# Varying an antibody Fv against a Vibrio plasmid stabilization protein

The target is a plasmid stabilization protein from Vibrio: MEVIFTEMAVNCLLEIESLAVENHSEEQVAAFTEGLVNRNYDAISEDPERYRYNPTLLDFGVKFRERLDSSYRCLYEIIDNKAYVMLVLHTKQDLISALYRHQIIKGFN

The starting Fv, numbered sequentially along each chain: VH: QLQLQESGPGLVKPSETLTLTCTVSGGSVLGGLYLFVWIRQPPGKGLEWIGHILNPELPNYNPSLKSRVTVSVDTSKNQFSLKLNSVAATDTALYYCARARLSKGDQYFDIWGQGTLVTVSS VL: QSALTQPASVSGSPGQSITISCTGTSSDIGGYDSVSWYQQHPGKAPELMIYKVSKRPSGVSDRFSGSKSGNTASLTISGLQAEDEADYYCSSLNDNDQVVFGGGTKLTVL

The two are predicted to dock like this:
Amino acid sequence: MEVIFTEMAVNCLLEIESLAVENHSEEQVAAFTEGLVNRNYDAISEDPERYRYNPTLLDFGVKFRERLDSSYRCLYEIIDNKAYVMLVLHTKQDLISALYRHQIIKGFN
Amino acid sequence: QLQLQESGPGLVKPSETLTLTCTVSGGSVLGGLYLFVWIRQPPGKGLEWIGHILNPELPNYNPSLKSRVTVSVDTSKNQFSLKLNSVAATDTALYYCARARLSKGDQYFDIWGQGTLVTVSS
Amino acid sequence: QSALTQPASVSGSPGQSITISCTGTSSDIGGYDSVSWYQQHPGKAPELMIYKVSKRPSGVSDRFSGSKSGNTASLTISGLQAEDEADYYCSSLNDNDQVVFGGGTKLTVL
């Protein structure tokens, strides 16, 4: 199945890089994030339905599947036979705050 | 060892549509932190950025070409393509495809194809 | 014309150092660390020499260095060699998320 990293997912990966360069070389940081991309791409494309829905996001009406790798969540959605990677977040990050920050959920006035 | 190869017509008539294809080998046309980009160089002149797309809803094109240009991706063939409508003599150039590494506030082109010359002439 | 201004040509003798400038507006170059430099030999594709103002990709000689001050970026080539004779282009990502190139500089090694 085709796997597409959305603009939101790319921005997540760039945020991971920005934080990691405080303690690592740019070369090491780039290798880490490229590794996350490649491993998630390969795993999700091979068997996109292997990974369970994230239960916290389901309670908010967001139906994303989750693959864990190296303390990062790869959150994706299957639409029209394509897997869209929506977010890549550290496991300690608050998921609901991430949904608001990336405008997946909007506040009502 | 990722490699890029441009292909397309060497000659196009004025007012017609130019279509070019870039074939990616040794890697995926979908790279997450990489974009595939079209850049051109008129004979004896400098480099001009044409554009790319992240996905069909997020095109990013040179404003001077935006009304005439479309970039697309075919993942089944591991290719990306350029379509330039209503060509004129000023569109005569060497056309490159390139890979851009994304970074916060930056894009740089670390891998280039060898280029394909397109001449617009009657 | 080009959004980034470079001298049309520069020259130097073998073993000398030269500097190529690249100047734009604050919106085109001044606010970001997004400057890249490309070397293009005749009949060849451009090759990345410097990215993020001052970083060298693996395999690029440490004779090549980059810097930026205000709205002017500079490529410096030390210990000039005949193989350095080429066209050099700067590029930047501007405030409108567009890539802009310099007009190019022909380097001649005398």

Nothing here rests on measurement; every structure and every outcome is predicted.

## The first and second heavy-chain loops

Round 1 evaluates heavy-chain p.Gly32Pro for its effect on binding, and the predicted call is favorable. Glycine at this CDR-H1 position has no side chain and only grazes target Phe5, Val10 and Val37. Proline sets its ring against target Phe5, Leu13 and Val37. Elsewhere, heavy-chain Leu54 gains packing with target Val10, and heavy-chain Glu57 forms a salt bridge with target Lys82.

The ring probably helps by covering a hydrophobic patch, and it may also restrain a backbone that glycine leaves flexible. This variant becomes the incumbent, the best design so far and the one on which further mutations are made.

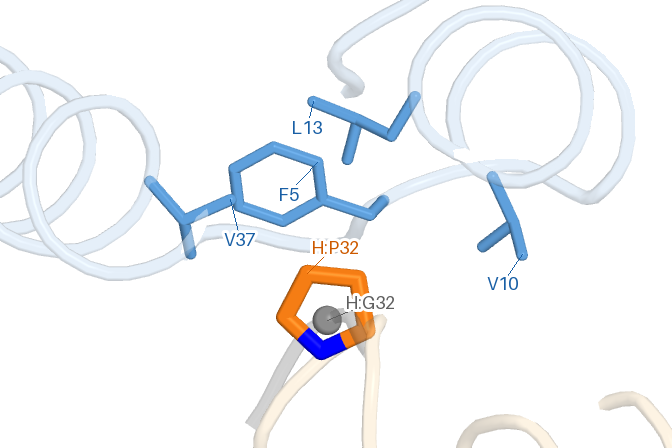
Heavy-chain p.Gly32Pro, with the old residue in gray, the new side chain in orange, and target Phe5, Val10, Leu13 and Val37 in blue. Dashes in these pictures mark polar contacts in a single prediction; the text follows the consensus of the predictions, so the two can differ.

In round 2, heavy-chain p.Leu54Ser is predicted to leave binding essentially unchanged. The CDR-H2 leucine rests against target Glu7 and Val10, whereas the small, polar serine makes no lasting contact. Heavy-chain Asn55 loses its packing with target Ile4 and its hydrogen bond to the backbone of target Phe5, and the salt bridge to target Lys82 opens. Light-chain Lys52 gains packing with target Glu26. The lost contacts appear either to contribute little or to be readily offset. The incumbent stays.

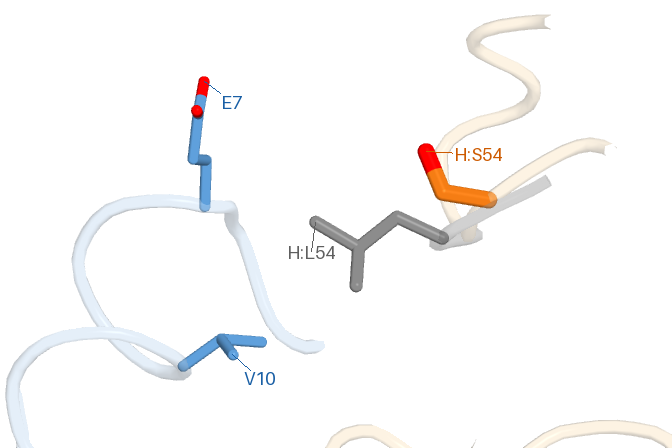
Heavy-chain p.Leu54Ser beside target Glu7 and Val10.

Round 3 pairs heavy-chain p.Leu58Phe with light-chain p.Tyr51Phe. The predicted outcome is a loss of affinity. In CDR-H2, the leucine lies against target Glu7, a contact the bulkier phenylalanine does not keep. In the light-chain framework, replacing tyrosine with phenylalanine removes the hydroxyl and the hydrogen bond to target Glu26. Heavy-chain Leu54 also comes away from target Glu7 and Val10, and heavy-chain Asn55 from target Ile4. Either mutation could account for the decline, and neither is kept.

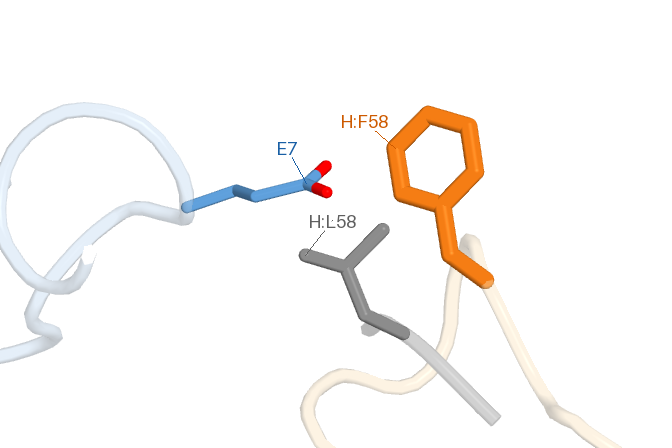
Heavy-chain p.Leu58Phe beside target Glu7.

## Side chains facing the target's helices

In round 4, heavy-chain p.Leu33Arg sharply reduces predicted binding. This CDR-H1 leucine nestles among target Leu13, Thr33 and Glu34. With arginine, the complex cannot be modelled reliably, so there are no new contacts to inspect. A reasonable inference is that a long, charged side chain fits poorly where a compact hydrocarbon sits, even with a target glutamate nearby. The incumbent keeps its leucine.

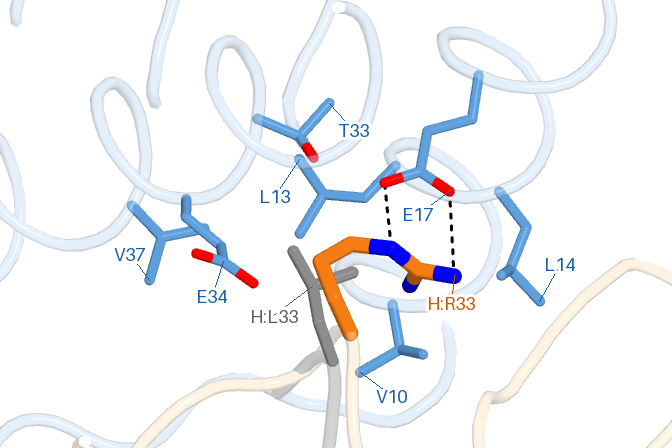
Heavy-chain p.Leu33Arg among target Val10, Leu13, Leu14, Glu17, Thr33, Glu34 and Val37.

In round 5, heavy-chain p.Lys104Ala is expected to leave the Fv a much weaker binder. Local contacts do not explain this, since lysine and alanine alike merely brush target Leu14 and Ser18 from CDR-H3. Farther away, heavy-chain Glu57 loses its salt bridge to target Lys82 and its hydrogen bond to target Tyr84. Heavy-chain Asn55 leaves target Ile4, while light-chain Lys52 settles against target Glu26.

The lysine's positive charge may complement this glutamate-rich target, an attraction that needs no close contact. The mutation is dropped.

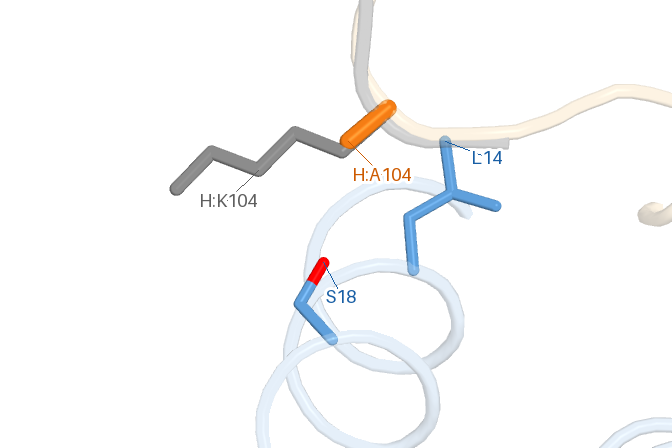
Heavy-chain p.Lys104Ala beside target Leu14 and Ser18.

## The target's amino terminus

Round 6 combines heavy-chain p.Pro56Lys with light-chain p.Ser58Lys, and the variant's modelled engagement with the target fades. The CDR-H2 proline only skims target Glu2, while the lysine replacing it forms a salt bridge there. Light-chain position 58, in CDR-L2, has no stable contact with either side chain. Meanwhile, heavy-chain Leu54 loses target Val10, and heavy-chain Glu57 loses target Lys82.

A new salt bridge evidently does not guarantee a better design. Removing proline may loosen the loop, although the two mutations cannot be judged separately. The incumbent stands.

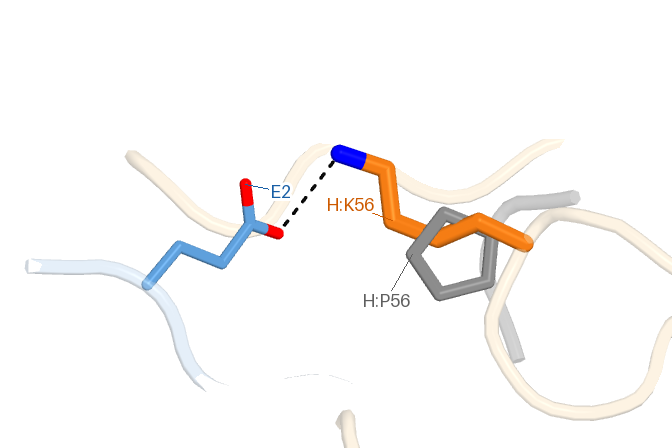
Heavy-chain p.Pro56Lys beside target Glu2.

## CDR-H1 around target Glu34 and Val37

Round 7 assesses heavy-chain p.Tyr34Leu, and the computed effect on binding is strongly unfavorable. The tyrosine both lies against target Glu34 and hydrogen-bonds to it. Leucine has no polar group to offer and hardly reaches that glutamate. Neighboring heavy-chain Leu33 shifts from target Thr33 and Glu34 toward target Leu14 and Glu17, and the salt bridge to target Lys82 disappears. The tyrosine thus seems to position its neighbor as well as hold the glutamate, and it is retained.

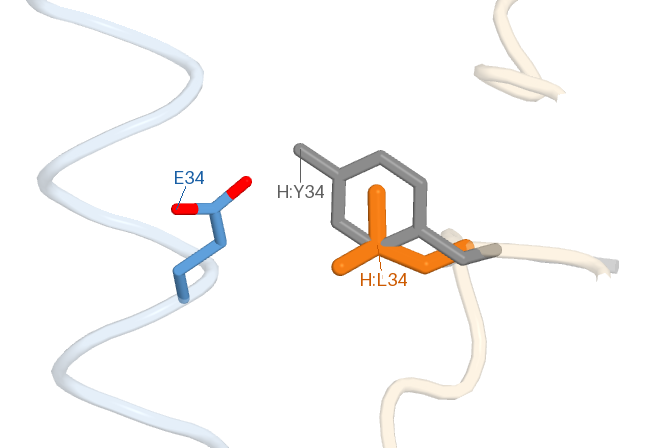
Heavy-chain p.Tyr34Leu beside target Glu34.

In round 8, heavy-chain p.Pro32Met weakens predicted binding. Methionine still covers target Phe5 and Val37 but misses target Leu13. Heavy-chain Leu33 trades target Glu34 for target Leu14, and heavy-chain Arg101 loses its salt bridge to target Glu34. Proline now outranks both glycine and methionine, suggesting that this position rewards a compact, rigid shape as well as a nonpolar surface. Proline stays.

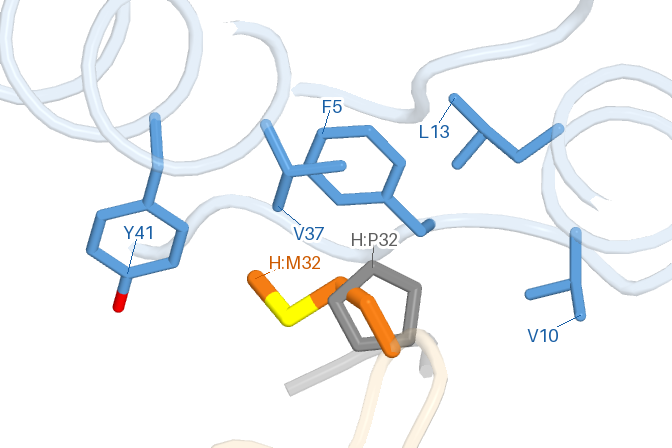
Heavy-chain p.Pro32Met among target Phe5, Val10, Leu13, Val37 and Tyr41.

Round 9 introduces heavy-chain p.Tyr34His. The prediction is a large loss of affinity. No dependable model of the complex emerges, so what becomes of the tyrosine's packing and hydrogen bond with target Glu34 is uncertain. Histidine is aromatic and can donate a hydrogen bond, but it is shorter. Together with the leucine result, this suggests that the site needs tyrosine's particular combination of ring, reach and hydroxyl. The incumbent is unchanged.

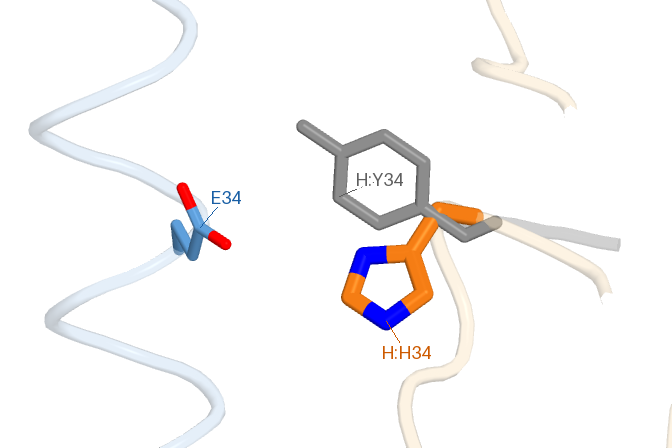
Heavy-chain p.Tyr34His beside target Glu34.

## Across the heavy-chain loops

In round 10, heavy-chain p.Gly31Asn and heavy-chain p.Asp106Ala together boost predicted binding. Neither position, in CDR-H1 and CDR-H3 respectively, makes a persistent target contact before or after. Heavy-chain Leu33 gains packing with target Val37, while heavy-chain Pro32, Leu54 and Asn55 lose theirs with target Leu13, Val10 and Ile4, respectively.

These shifts do not explain the gain. Replacing glycine might steady CDR-H1, and removing aspartate might ease repulsion from an acidic target, but neither mutation is tested alone. Both pass into the new incumbent.

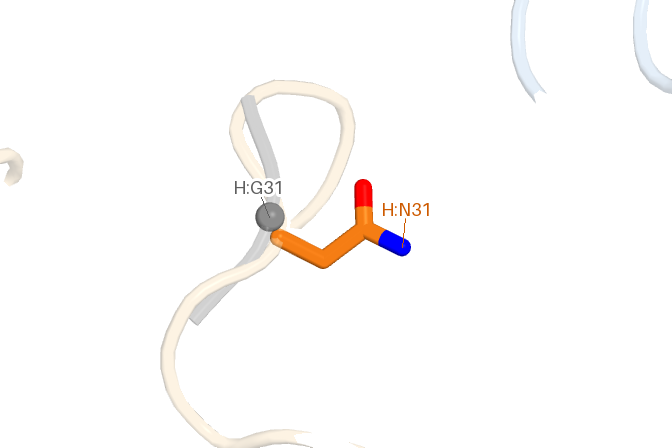
Heavy-chain p.Gly31Asn, with no target residue close enough to be drawn.

In round 11, heavy-chain p.Leu54Asn with heavy-chain p.Leu102Ile is expected to leave the Fv about as good a binder as before. In this incumbent, heavy-chain Leu54 only grazes target Glu7, and asparagine holds no contact. In CDR-H3, isoleucine sits against target Leu14 just as leucine does. The result agrees with the tolerance of heavy-chain position 54 in round 2 and suggests that either hydrocarbon can serve at heavy-chain position 102. Neither mutation is carried forward.

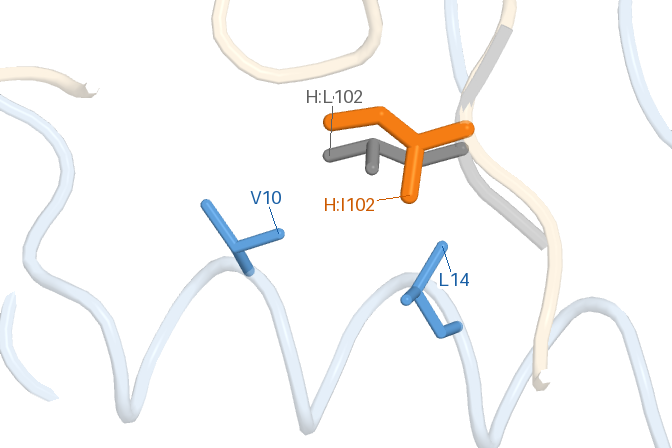
Heavy-chain p.Leu102Ile beside target Val10 and Leu14.

Round 12 makes heavy-chain p.Leu33Ile, and predicted engagement with the target falls steeply. Leucine fits against target Leu13, Thr33, Glu34 and Val37, of which isoleucine keeps only Leu13 and Glu34. Heavy-chain Arg101 also loses its salt bridge to target Glu34. New packing by heavy-chain Leu30, Leu54 and Asn55, against target Tyr41, Val10 and Ile4 respectively, does not compensate.

Isoleucine branches closer to the backbone than leucine does. Since arginine also fares badly here, the site probably selects for leucine's shape and not simply for hydrophobicity. The incumbent remains.

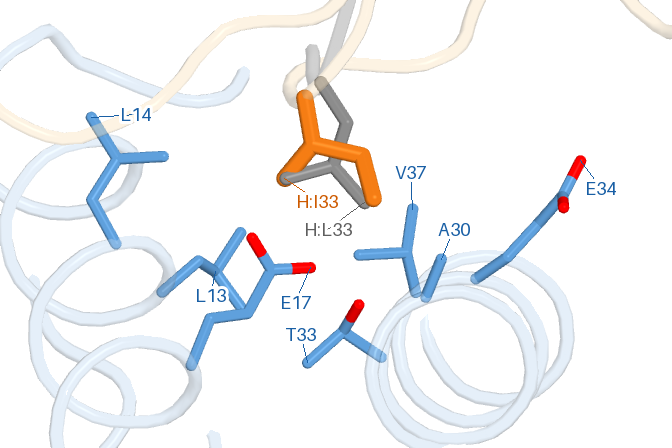
Heavy-chain p.Leu33Ile among target Leu13, Leu14, Glu17, Ala30, Thr33, Glu34 and Val37.

Round 13 evaluates heavy-chain p.Asn55Phe with heavy-chain p.Arg101Pro, and the predicted call on binding is strongly unfavorable. In the incumbent, the CDR-H2 asparagine lightly touches target Phe5, and the CDR-H3 arginine forms salt bridges with target Glu17 and Glu34. The variant cannot be placed on the target with confidence. Proline cannot supply those salt bridges and may distort the loop, making it a plausible cause, but the bulky phenylalanine could contribute too. Both are set aside.

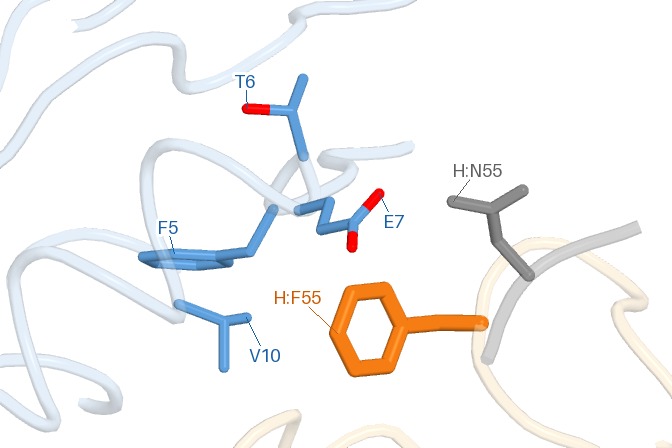
Heavy-chain p.Asn55Phe beside target Phe5, Thr6, Glu7 and Val10.

In round 14, heavy-chain p.Phe36Ser greatly strengthens predicted binding. Neither side chain at this CDR-H1 position keeps contact with the target, so the effect appears indirect. Heavy-chain Glu57 gains a hydrogen bond to target Tyr84, and heavy-chain Lys104 gains a salt bridge to target Glu15. Exchanging a large ring for a small side chain may give the neighboring loops room to settle against the target. This variant becomes the incumbent.

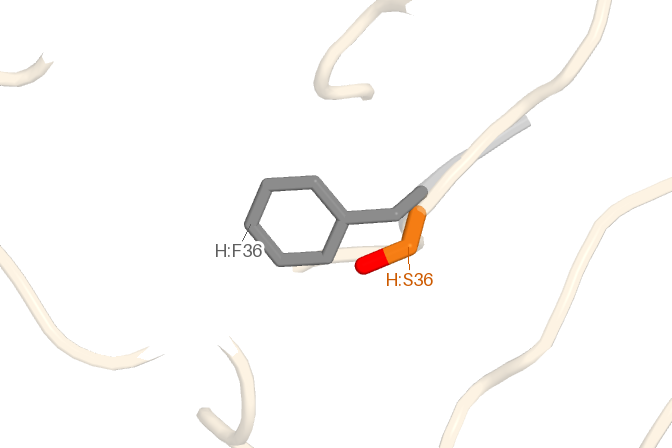
Heavy-chain p.Phe36Ser, with no target residue near enough to be shown.

## The whole interface

The best design overall is the round 14 variant: VH: QLQLQESGPGLVKPSETLTLTCTVSGGSVLNPLYLSVWIRQPPGKGLEWIGHILNPELPNYNPSLKSRVTVSVDTSKNQFSLKLNSVAATDTALYYCARARLSKGAQYFDIWGQGTLVTVSS VL: QSALTQPASVSGSPGQSITISCTGTSSDIGGYDSVSWYQQHPGKAPELMIYKVSKRPSGVSDRFSGSKSGNTASLTISGLQAEDEADYYCSSLNDNDQVVFGGGTKLTVL

It carries heavy-chain p.Gly31Asn, p.Gly32Pro, p.Phe36Ser and p.Asp106Ala, with the light chain unchanged. Its predicted binding is far better than that of the starting Fv, and its interface is modelled with confidence.

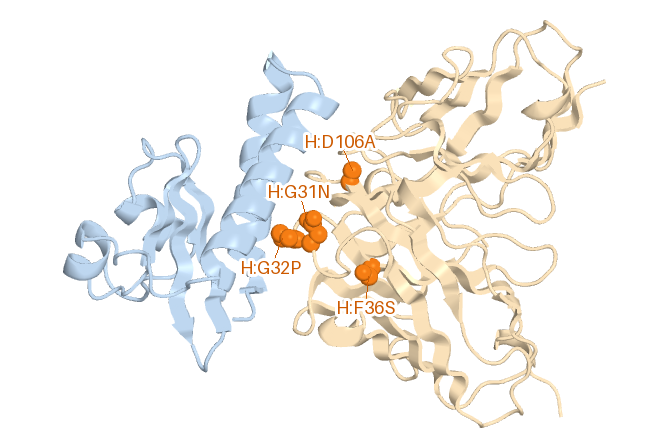
The whole final complex, with the target in pale blue, the binder in pale orange, and side chains that differ from the start as orange spheres.

The predictions favor an interface centered on CDR-H1. Heavy-chain Pro32 presents a rigid, nonpolar ring to target Phe5, Leu13 and Val37. Heavy-chain Leu33 supplies the shape that fits among target Leu13, Thr33, Glu34 and Val37, and heavy-chain Tyr34 offers both a ring and a hydroxyl to target Glu34. At heavy-chain position 36, away from direct contact, small serine is preferred to phenylalanine.

Around this center, the favored design meets the target's glutamates with positive charge. Heavy-chain Arg101 pairs with target Glu17 and Glu34, heavy-chain Lys104 with target Glu15, and light-chain Lys52 with target Glu26, which light-chain Lys55 also touches. Heavy-chain Asn55 and Glu57 add hydrogen bonds to the target's Phe5 backbone and Tyr84, while aliphatic side chains at heavy-chain positions 58 and 102 cover target Glu7 and Leu14. Heavy-chain position 54 appears tolerant of small polar residues.

The predictions argue against flexible residues at heavy-chain position 32, a change of charge or branching at heavy-chain position 33, shorter substitutes for heavy-chain Tyr34, and removal of positive charge from CDR-H3. They favor preserving these features over adding contacts at the edge of the interface.